# A nanobody against the helix and sheet of a Bacillaceae acetyltransferase

The surface covered by this nanobody lay where a helix met a sheet on a putative acetyltransferase from Bacillaceae. Leucine, alanine and phenylalanine formed a hydrophobic patch there, bordered by polar and charged side chains. All structures and binding effects described here were computed, and none was measured.

Target sequence: MIKKIIEPSQIELDQIMNIWYQANCDAHDFINKRYWAERIEQVRELIPTATLYVFIKANEIVAFIGLAEHFIAGLFVKQQYRGQGIGQQLLQQAMRDQNSLELAVYCDNKQAVTFYQKNNFAIVEEKLDPAVEAMEYRMEWKR

Starting nanobody: QVQLQESGGGLVQAGGSLRLSCAASGNTSSIYFMGWYRQAPGKEREFVAAIAVSNNAAYADSVKGRFTISRDNAKNTVYLQMNSLKPEDTAVYYCASDLGSYWGQGTQVTVSS

Predicted structure:
């Protein structure tokens, strides 16, 4: 079940941040886990400024997508729930009322790049992220 | 690639007001979140306020009701209106973008009693 969250509770923020941390670590073995750990509090403070959709199973948040207007700031699925179409359903929710979407994804996160390409996103730019010295793609979807 | 420059700091008496600005330059088309952080001497840097490109804002509890963050997307500039200032607000204030990818050099705010 997908739910929009306007002002997440502290419990909801705890669940979201656990998913955020674990998913980023899992997807980015080319980036030191310390990078993600050091940003947990900053991300926790930013989450309420985003448009949030969460996927709930058994009264638990198992995935979420965060948006700032047309920008997908993140789309994350808890490890044990991956491969069940949950990420796809959250992405479809983001597309519902939008004429375009954009995001950034590290080039070495090949699973994410493939996922977005299968969903009709195209690579439109490549740039260095100097904070982690890794290349990123900017990807766009247009209706 | 992106430079952030804070301005508007200074010395002000308790109860007074200041307005900080953070101007972004360079390749700014991919900045979606901007925030203010502060660091007092001998303390860790702490969150003050953040704003998304949508104008949704969030605040630390210690500044709610006294500080207002806003943005001018045409100028790539974010503002922090600081009212009812207290000596405890004395710090270097830093502007940051998108998960700390870019940081300004900071502007000093000093609130005297």
């Amino acid at each position: 079940m997908i739910k929009k969250i306007i002002e997440p509770s502290q419990i909801e923020l705890d669940q979201i941040m656990n998913i955020w941390y674990q998913a980023n670590c899992d997807a980015h073995d080319f980036i030191n886990k310390r990078y993600w750990a050091e940003r947990i509090e900053q991300v926790r403070e930013l989450i309420p400024t985003a448009t949030l959709y969460v996927f709930i199973k058994a009264n638990e948040i198992v995935a979420f997508i965060g948006l700032a207007e047309h920008f997908i700031a993140g789309l994350f699925v808890k490890q044990q729930y991956r491969g069940q179409g949950i990420g796809q359903q959250l992405l479809q929710q983001a597309m519902r009322d939008q004429n375009s979407l954009e995001l950034a994804v590290y080039c070495d996160n090949k699973q994410a790049v493939t996922f977005y390409q299968k969903n009709n996103f195209a690579i439109v730019e490549e740039k260095l992220d100097p904070a982690v010295e890794a290349m990123e793609y900017r990807m766009e979807w247009k209706r | 690639q992106v430079q952030l420059q804070e301005s508007g700091g200074g010395l002000v008496q308790a109860g007074g007001s200041l307005r900080l600005s953070c101007a972004a330059s360079g390749n700014t088309s991919s900045i979606y979140f901007m925030g203010w952080y502060r660091q007092a001497p001998g303390k860790e840097r702490e969150f003050v306020a953040a704003i998304a490109v949508s104008n949704n804002a969030a605040y630390a509890d210690s500044v709610k009701g006294r500080f207002t963050i806003s943005r001018d997307n045409a100028k790539n500039t974010v503002y922090l209106q600081m009212n009812s200032l207290k000596p405890e607000d004395t710090a270097v204030y830093y502007c940051a973008s998108d998960l700390g990818s870019y940081w300004g050099q900071g502007t000093q705010v000093t609130v005297s009693s």

Numbering runs sequentially along each chain, without an antibody scheme. Initially, the nanobody's CDR1 loop placed F33 against target L46, A68 and A73, and Y32 against target F71 and E102. CDR2 covered target T49, A68 and E69, while CDR3 and the framework met the helix at target Q42, V43 and E45. Each variant was made from the best nanobody so far, called the parent sequence.

## The loops facing the helix and sheet

Versus the parent sequence, the A96L+L99K variant was probably the weaker binder. In CDR3, L96 gained a contact with target Q42, but K99 gave up leucine's packing on target V43 and only grazed target E136. Trading hydrophobic contact for a largely unpartnered charge may have outweighed the gain.

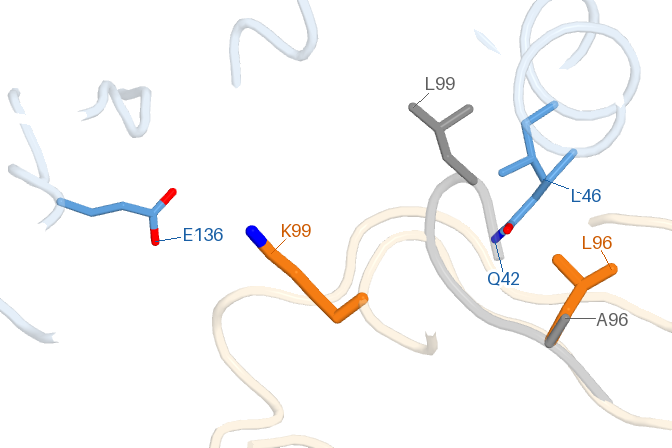
A96L+L99K near target Q42, L46 and E136, with the old binder laid onto the new pose, old side chains gray, new ones orange and target residues blue. Dashes in these pictures mark polar contacts in a single prediction; the discussion ignores those that don't recur across predictions.

The way I read the prediction, S30G+Y32F was a large loss for binding. In CDR1, S30 had brushed target K127, and Y32 had hydrogen-bonded to target E102. Phenylalanine lacks tyrosine's hydroxyl and glycine loosens a loop, but no reliable pose emerged to show whether either mattered.

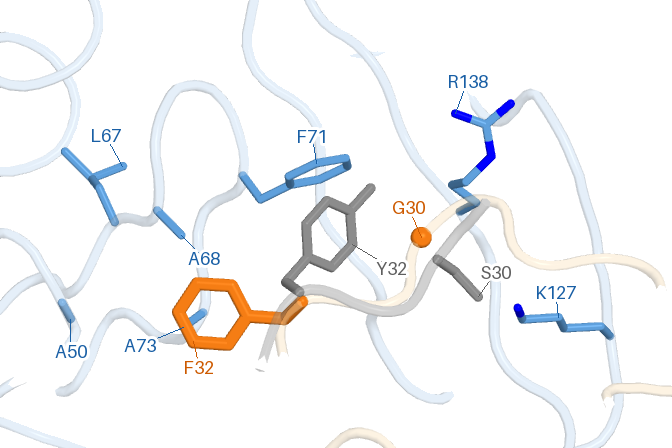
S30G+Y32F with target A68, F71, A73, K127 and R138.

With F33L, predicted binding fell sharply. The aromatic ring had spanned target L46, A68 and A73, and the variant could not be placed with confidence. In this parent sequence, leucine was perhaps too small to cover the patch.

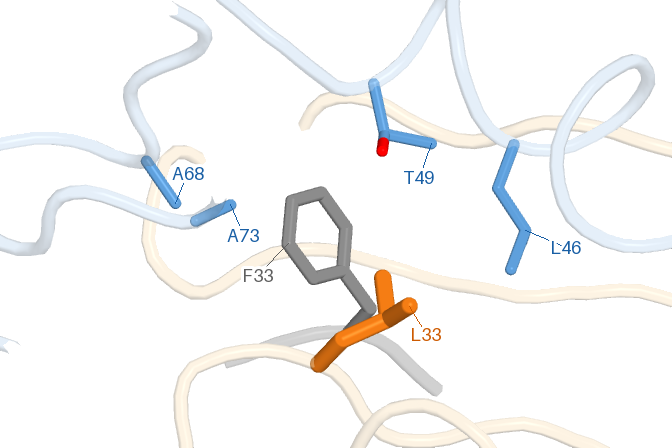
F33L with target L46, T49, A68 and A73.

When evaluated, A50Y+L99Y was predicted to bind far more weakly than the parent sequence. CDR2's A50 had lightly touched target L46 and T49, and CDR3's L99 had rested on target V43. The tyrosines may have crowded the helix, though there was no dependable pose to check.

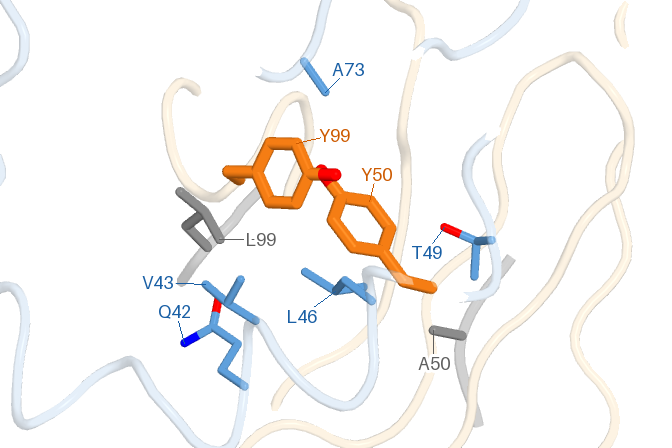
A50Y+L99Y with target Q42, V43, L46 and T49.

## CDR1 and the target's strands

Compared with the parent sequence, S29R+S30W was probably the stronger binder. Neither serine had offered much contact. R29 now formed salt bridges with target E102 and E140, while W30 lay against target E102, V124 and R138 and hydrogen-bonded to target E125. A positive charge and a broad ring plausibly suited these glutamate-rich strands, and both were carried forward in the new parent sequence.

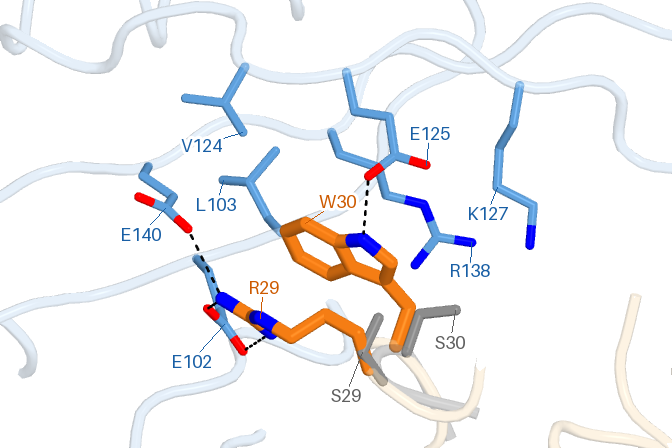
S29R+S30W with target E102, V124, E125, R138 and E140.

As I saw it, W30Y was a non-event for predicted binding. Tyrosine kept the hydrogen bond to target E125 and the contact with target R138, which apparently sufficed despite reduced packing and the loss of nanobody N56's hydrogen bond. The parent sequence kept W30.

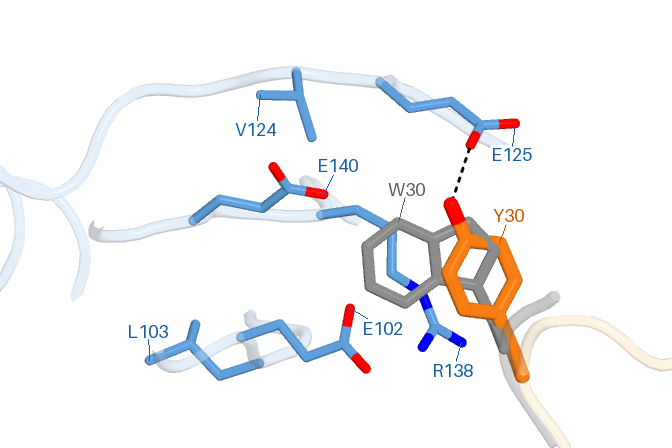
W30Y with target E102, V124, E125 and R138.

With Y32P+Y102F, modelled binding stayed about where it was. P32 abandoned target F71 and E102 and merely skimmed target A68, while CDR3's F102 lost a hydrogen bond to target K127. Nanobody R29 and W30 also shed polar contacts. The contacts did not explain this tolerance, and neither substitution was kept.

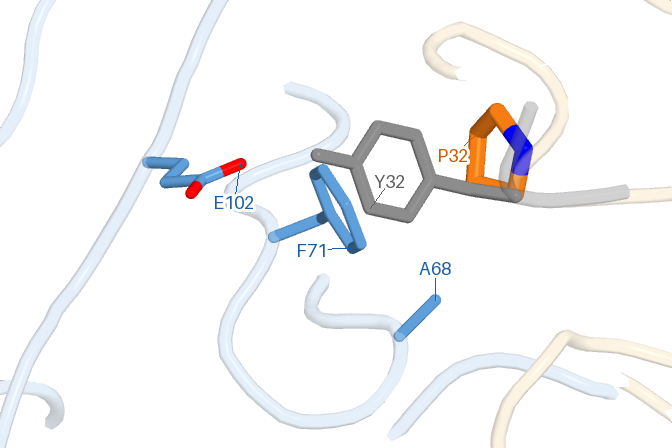
Y32P with target A68, F71 and E102.

On evaluation, Y32F+F33T was expected to bind much more weakly than the parent sequence. F32 still met target F71 but lost target E102. Small, polar T33 reached only target L46, where phenylalanine had also covered target A68, F71 and A73. Together, the changes probably left too much of the patch bare.

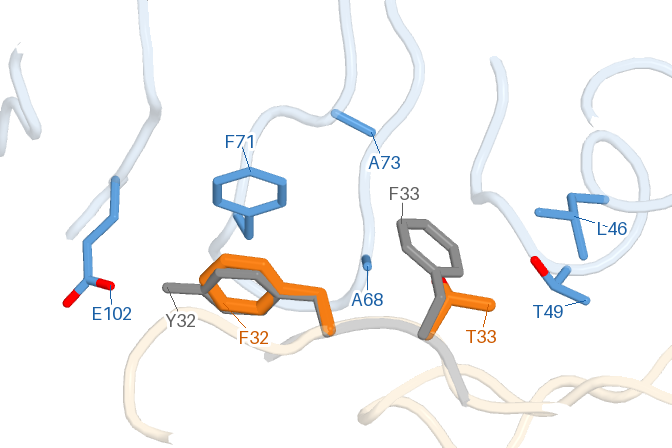
Y32F+F33T with target L46, A68, F71, A73 and E102.

Against the parent sequence, R29H+Y32L was predicted to be the weaker binder. H29, shorter than arginine and mostly neutral, exchanged the salt bridges for a hydrogen bond to target E125. L32 touched target F71 and A73 but could not hydrogen-bond to target E102. Depriving that glutamate of its partners may have been the cost.

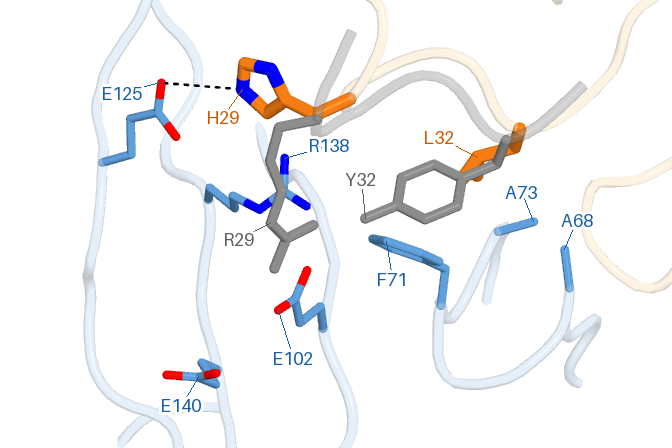
R29H+Y32L with target F71, A73, E102, E125 and E140.

I read W30S+A50N as a large loss for computed binding. Serine removed the ring that had lain on target E102, V124 and R138, and asparagine added a polar group where alanine had bordered target L46. Either could have hurt, and the variant had no trustworthy pose.

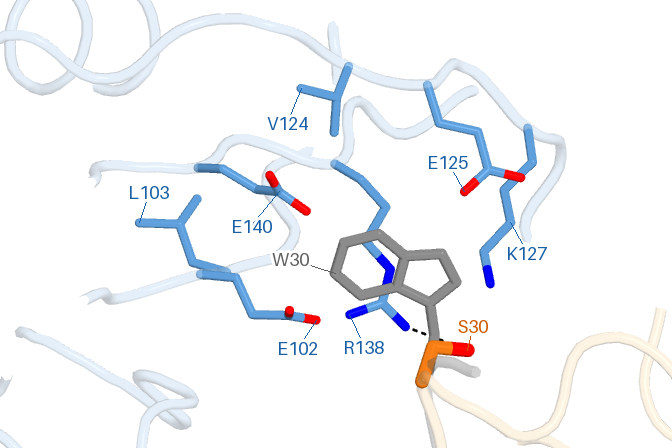
W30S with target E102, V124, E125 and R138.

What happened with Y32L+S54V was that predicted binding dropped steeply. L32 retained target F71 but lost target E102, while CDR2's V54 settled against target E69. The pose shifted, nanobody R29 swapped target E140 for E125, and nanobody F33 left target A68. The new contacts seemingly did not repay the rearrangement.

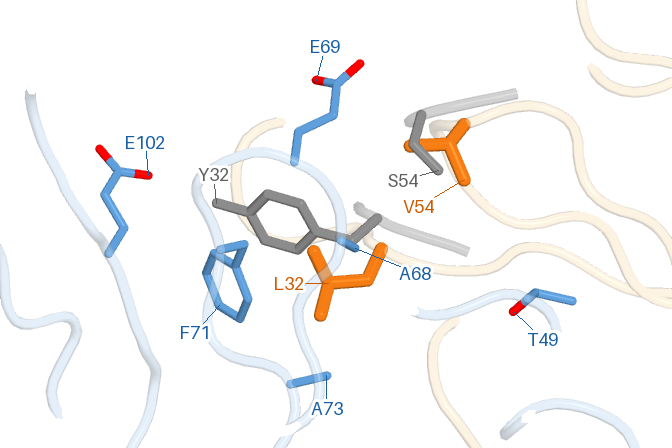
Y32L+S54V with target T49, E69, F71 and E102.

## Around target T49 and F71

Once evaluated, N56P was predicted to bind more weakly than the parent sequence. CDR2's N56 had rested on target T49 and hydrogen-bonded to its backbone. Proline only grazed target P48 and T49, and nanobody V53 lost target A68. Since W30Y had shed the same hydrogen bond harmlessly, lost packing or proline's rigidity may have mattered more.

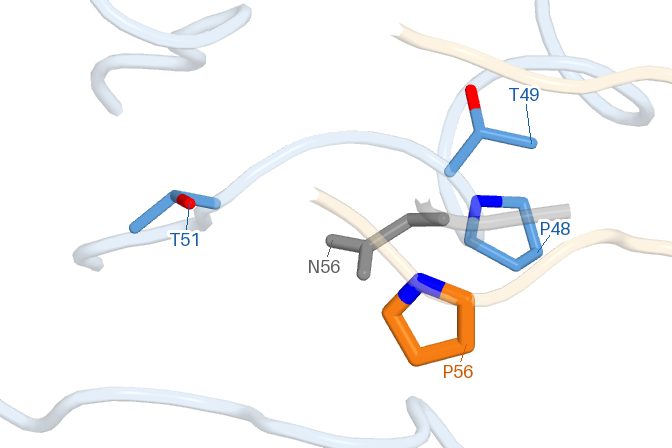
N56P with target P48, T49 and T51.

Versus the parent sequence, W30S+S54N was probably a far weaker binder. S30 held only a backbone hydrogen bond to target R138, while N54 gained one to the backbone of target T49. The pose moved and nanobody R29 lost its salt bridges, suggesting that the neighboring ring had helped position it.

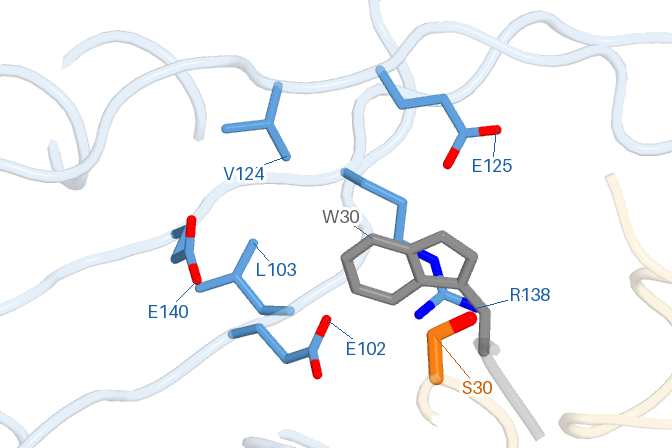
W30S with target E102, V124, R138 and E140.

To my eye, Y32S was a loss for modelled binding. Serine still touched target F71 but lost the hydrogen bond to target E102, and nanobody F33 and A52 slipped off target A68 and T49, respectively. That wider loosening may explain the result, since the P32 variant had managed without the bond.

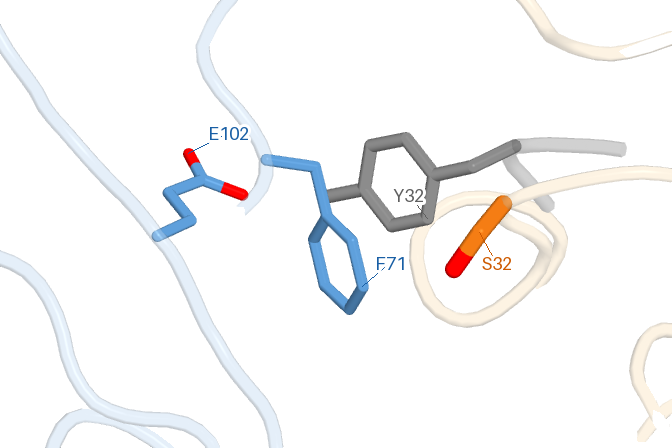
Y32S with target F71 and E102.

With A52W+V53R, predicted binding went up. Where CDR2's A52 had met only target T49, W52 hydrogen-bonded to it and spread across target L46, A68, F71 and A73. R53 gave up valine's contacts with target A68 and E69 and found no steady partner. The pose shifted, and nanobody F33 withdrew from target A68 and A73. Tryptophan's broad hydrophobic face looked like the source of the gain, although it was not tested alone. Both substitutions entered the parent sequence.

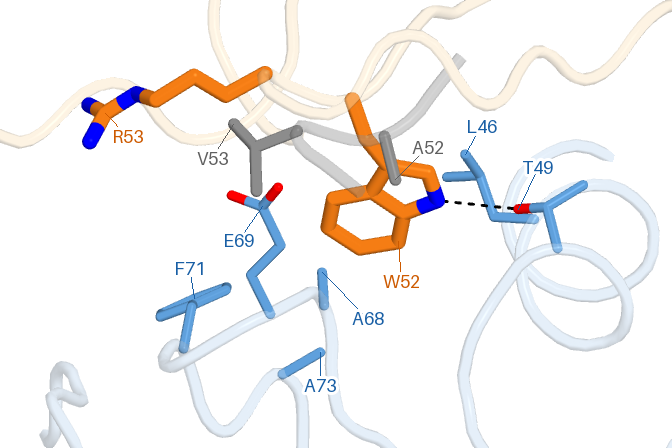
A52W+V53R with target L46, T49, A68, E69, F71 and A73.

Evaluated in this background, F33L was predicted to bind more strongly than the parent sequence. Leucine preserved phenylalanine's remaining contact, with target L46. Nanobody L99 gained packing on target V43, while nanobody W52 lost target A73. The same substitution had fared very badly earlier, but with W52 covering the patch, a smaller neighbor perhaps fitted better. L33 was carried forward.

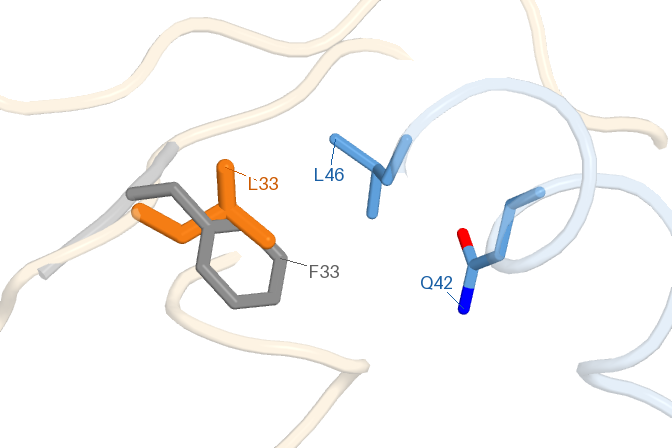
F33L with target Q42 and L46.

## The charged border and the hydrophobic patch

Next to the parent sequence, Y32R+S101V was probably the weaker binder. R32 kept target F71 and formed a salt bridge with target E102, but sat near the like charge of target R138. CDR3's V101 replaced a hydrogen bond to target D129 with packing on target D129 and P130. Nanobody R29 also lost target E140, and nanobody W30 changed partners, so repulsion and displaced contacts may have outweighed the new bridge.

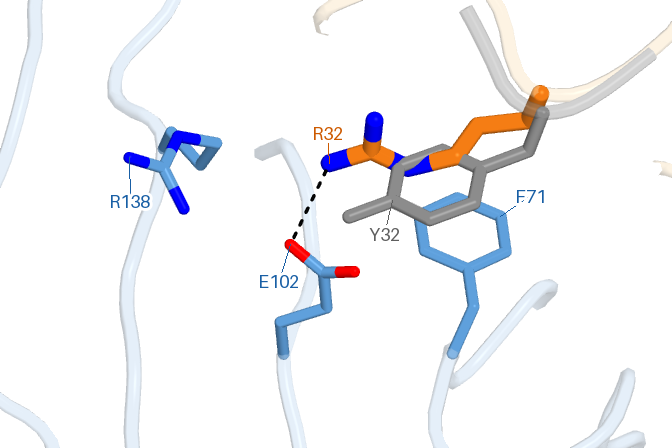
Y32R with target F71, E102 and R138.

The way I saw it, R29S+W52M was a large loss for predicted binding. S29 forfeited the salt bridges to target E102 and E140. M52 retained only target A68, losing target L46, F71 and the hydrogen bond to T49. Nanobody W30 also slid away from target E102 and V124. The pair probably weakened the charged and hydrophobic contacts at once.

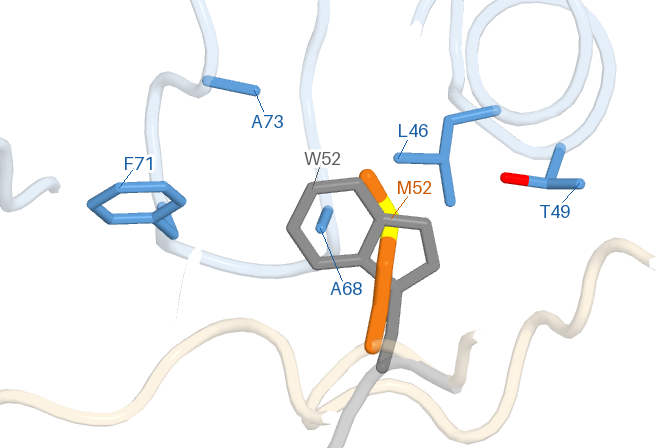
W52M with target L46, T49, A68, F71 and A73.

## The whole interface

The best design combined S29R+S30W+F33L+A52W+V53R and was predicted to bind far more strongly than the starting nanobody.

Final sequence: QVQLQESGGGLVQAGGSLRLSCAASGNTRWIYLMGWYRQAPGKEREFVAAIWRSNNAAYADSVKGRFTISRDNAKNTVYLQMNSLKPEDTAVYYCASDLGSYWGQGTQVTVSS

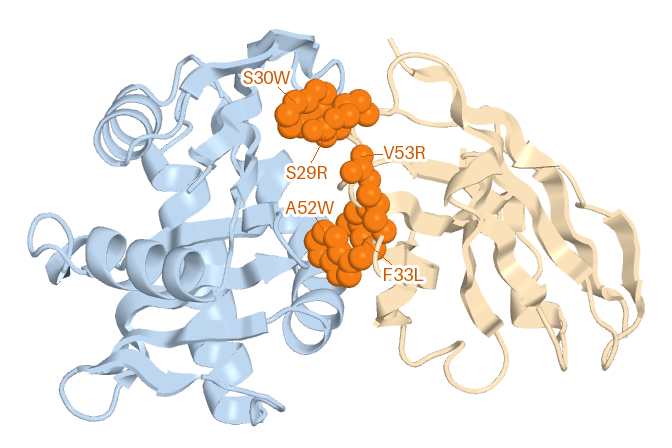
The final complex, with the target pale blue, the binder pale orange and side chains that differ from the start as orange spheres.

On the target's strands, the predictions favored arginine at nanobody position 29, facing target E102 and E140, beside a hydrogen-bonding aromatic at position 30, either tryptophan or tyrosine. Over target L46, A68 and F71, they favored a large ring, supplied first by nanobody F33 and later by W52. Leucine at position 33 was favored only after A52W+V53R.

Supporting these were nanobody Y32, against target F71 and E102, and nanobody N56, at the backbone of target T49. Nanobody L99 and the untested framework residues Y37 and F47 lined the helix.

The predictions disfavored uncovering the hydrophobic patch, putting proline at position 56, and replacing Y32, apart from a tolerated proline variant. Variants that removed R29, put serine at position 30, enlarged nanobody A50 or replaced L99 also fared worse, although each carried a second substitution that could have shared the blame.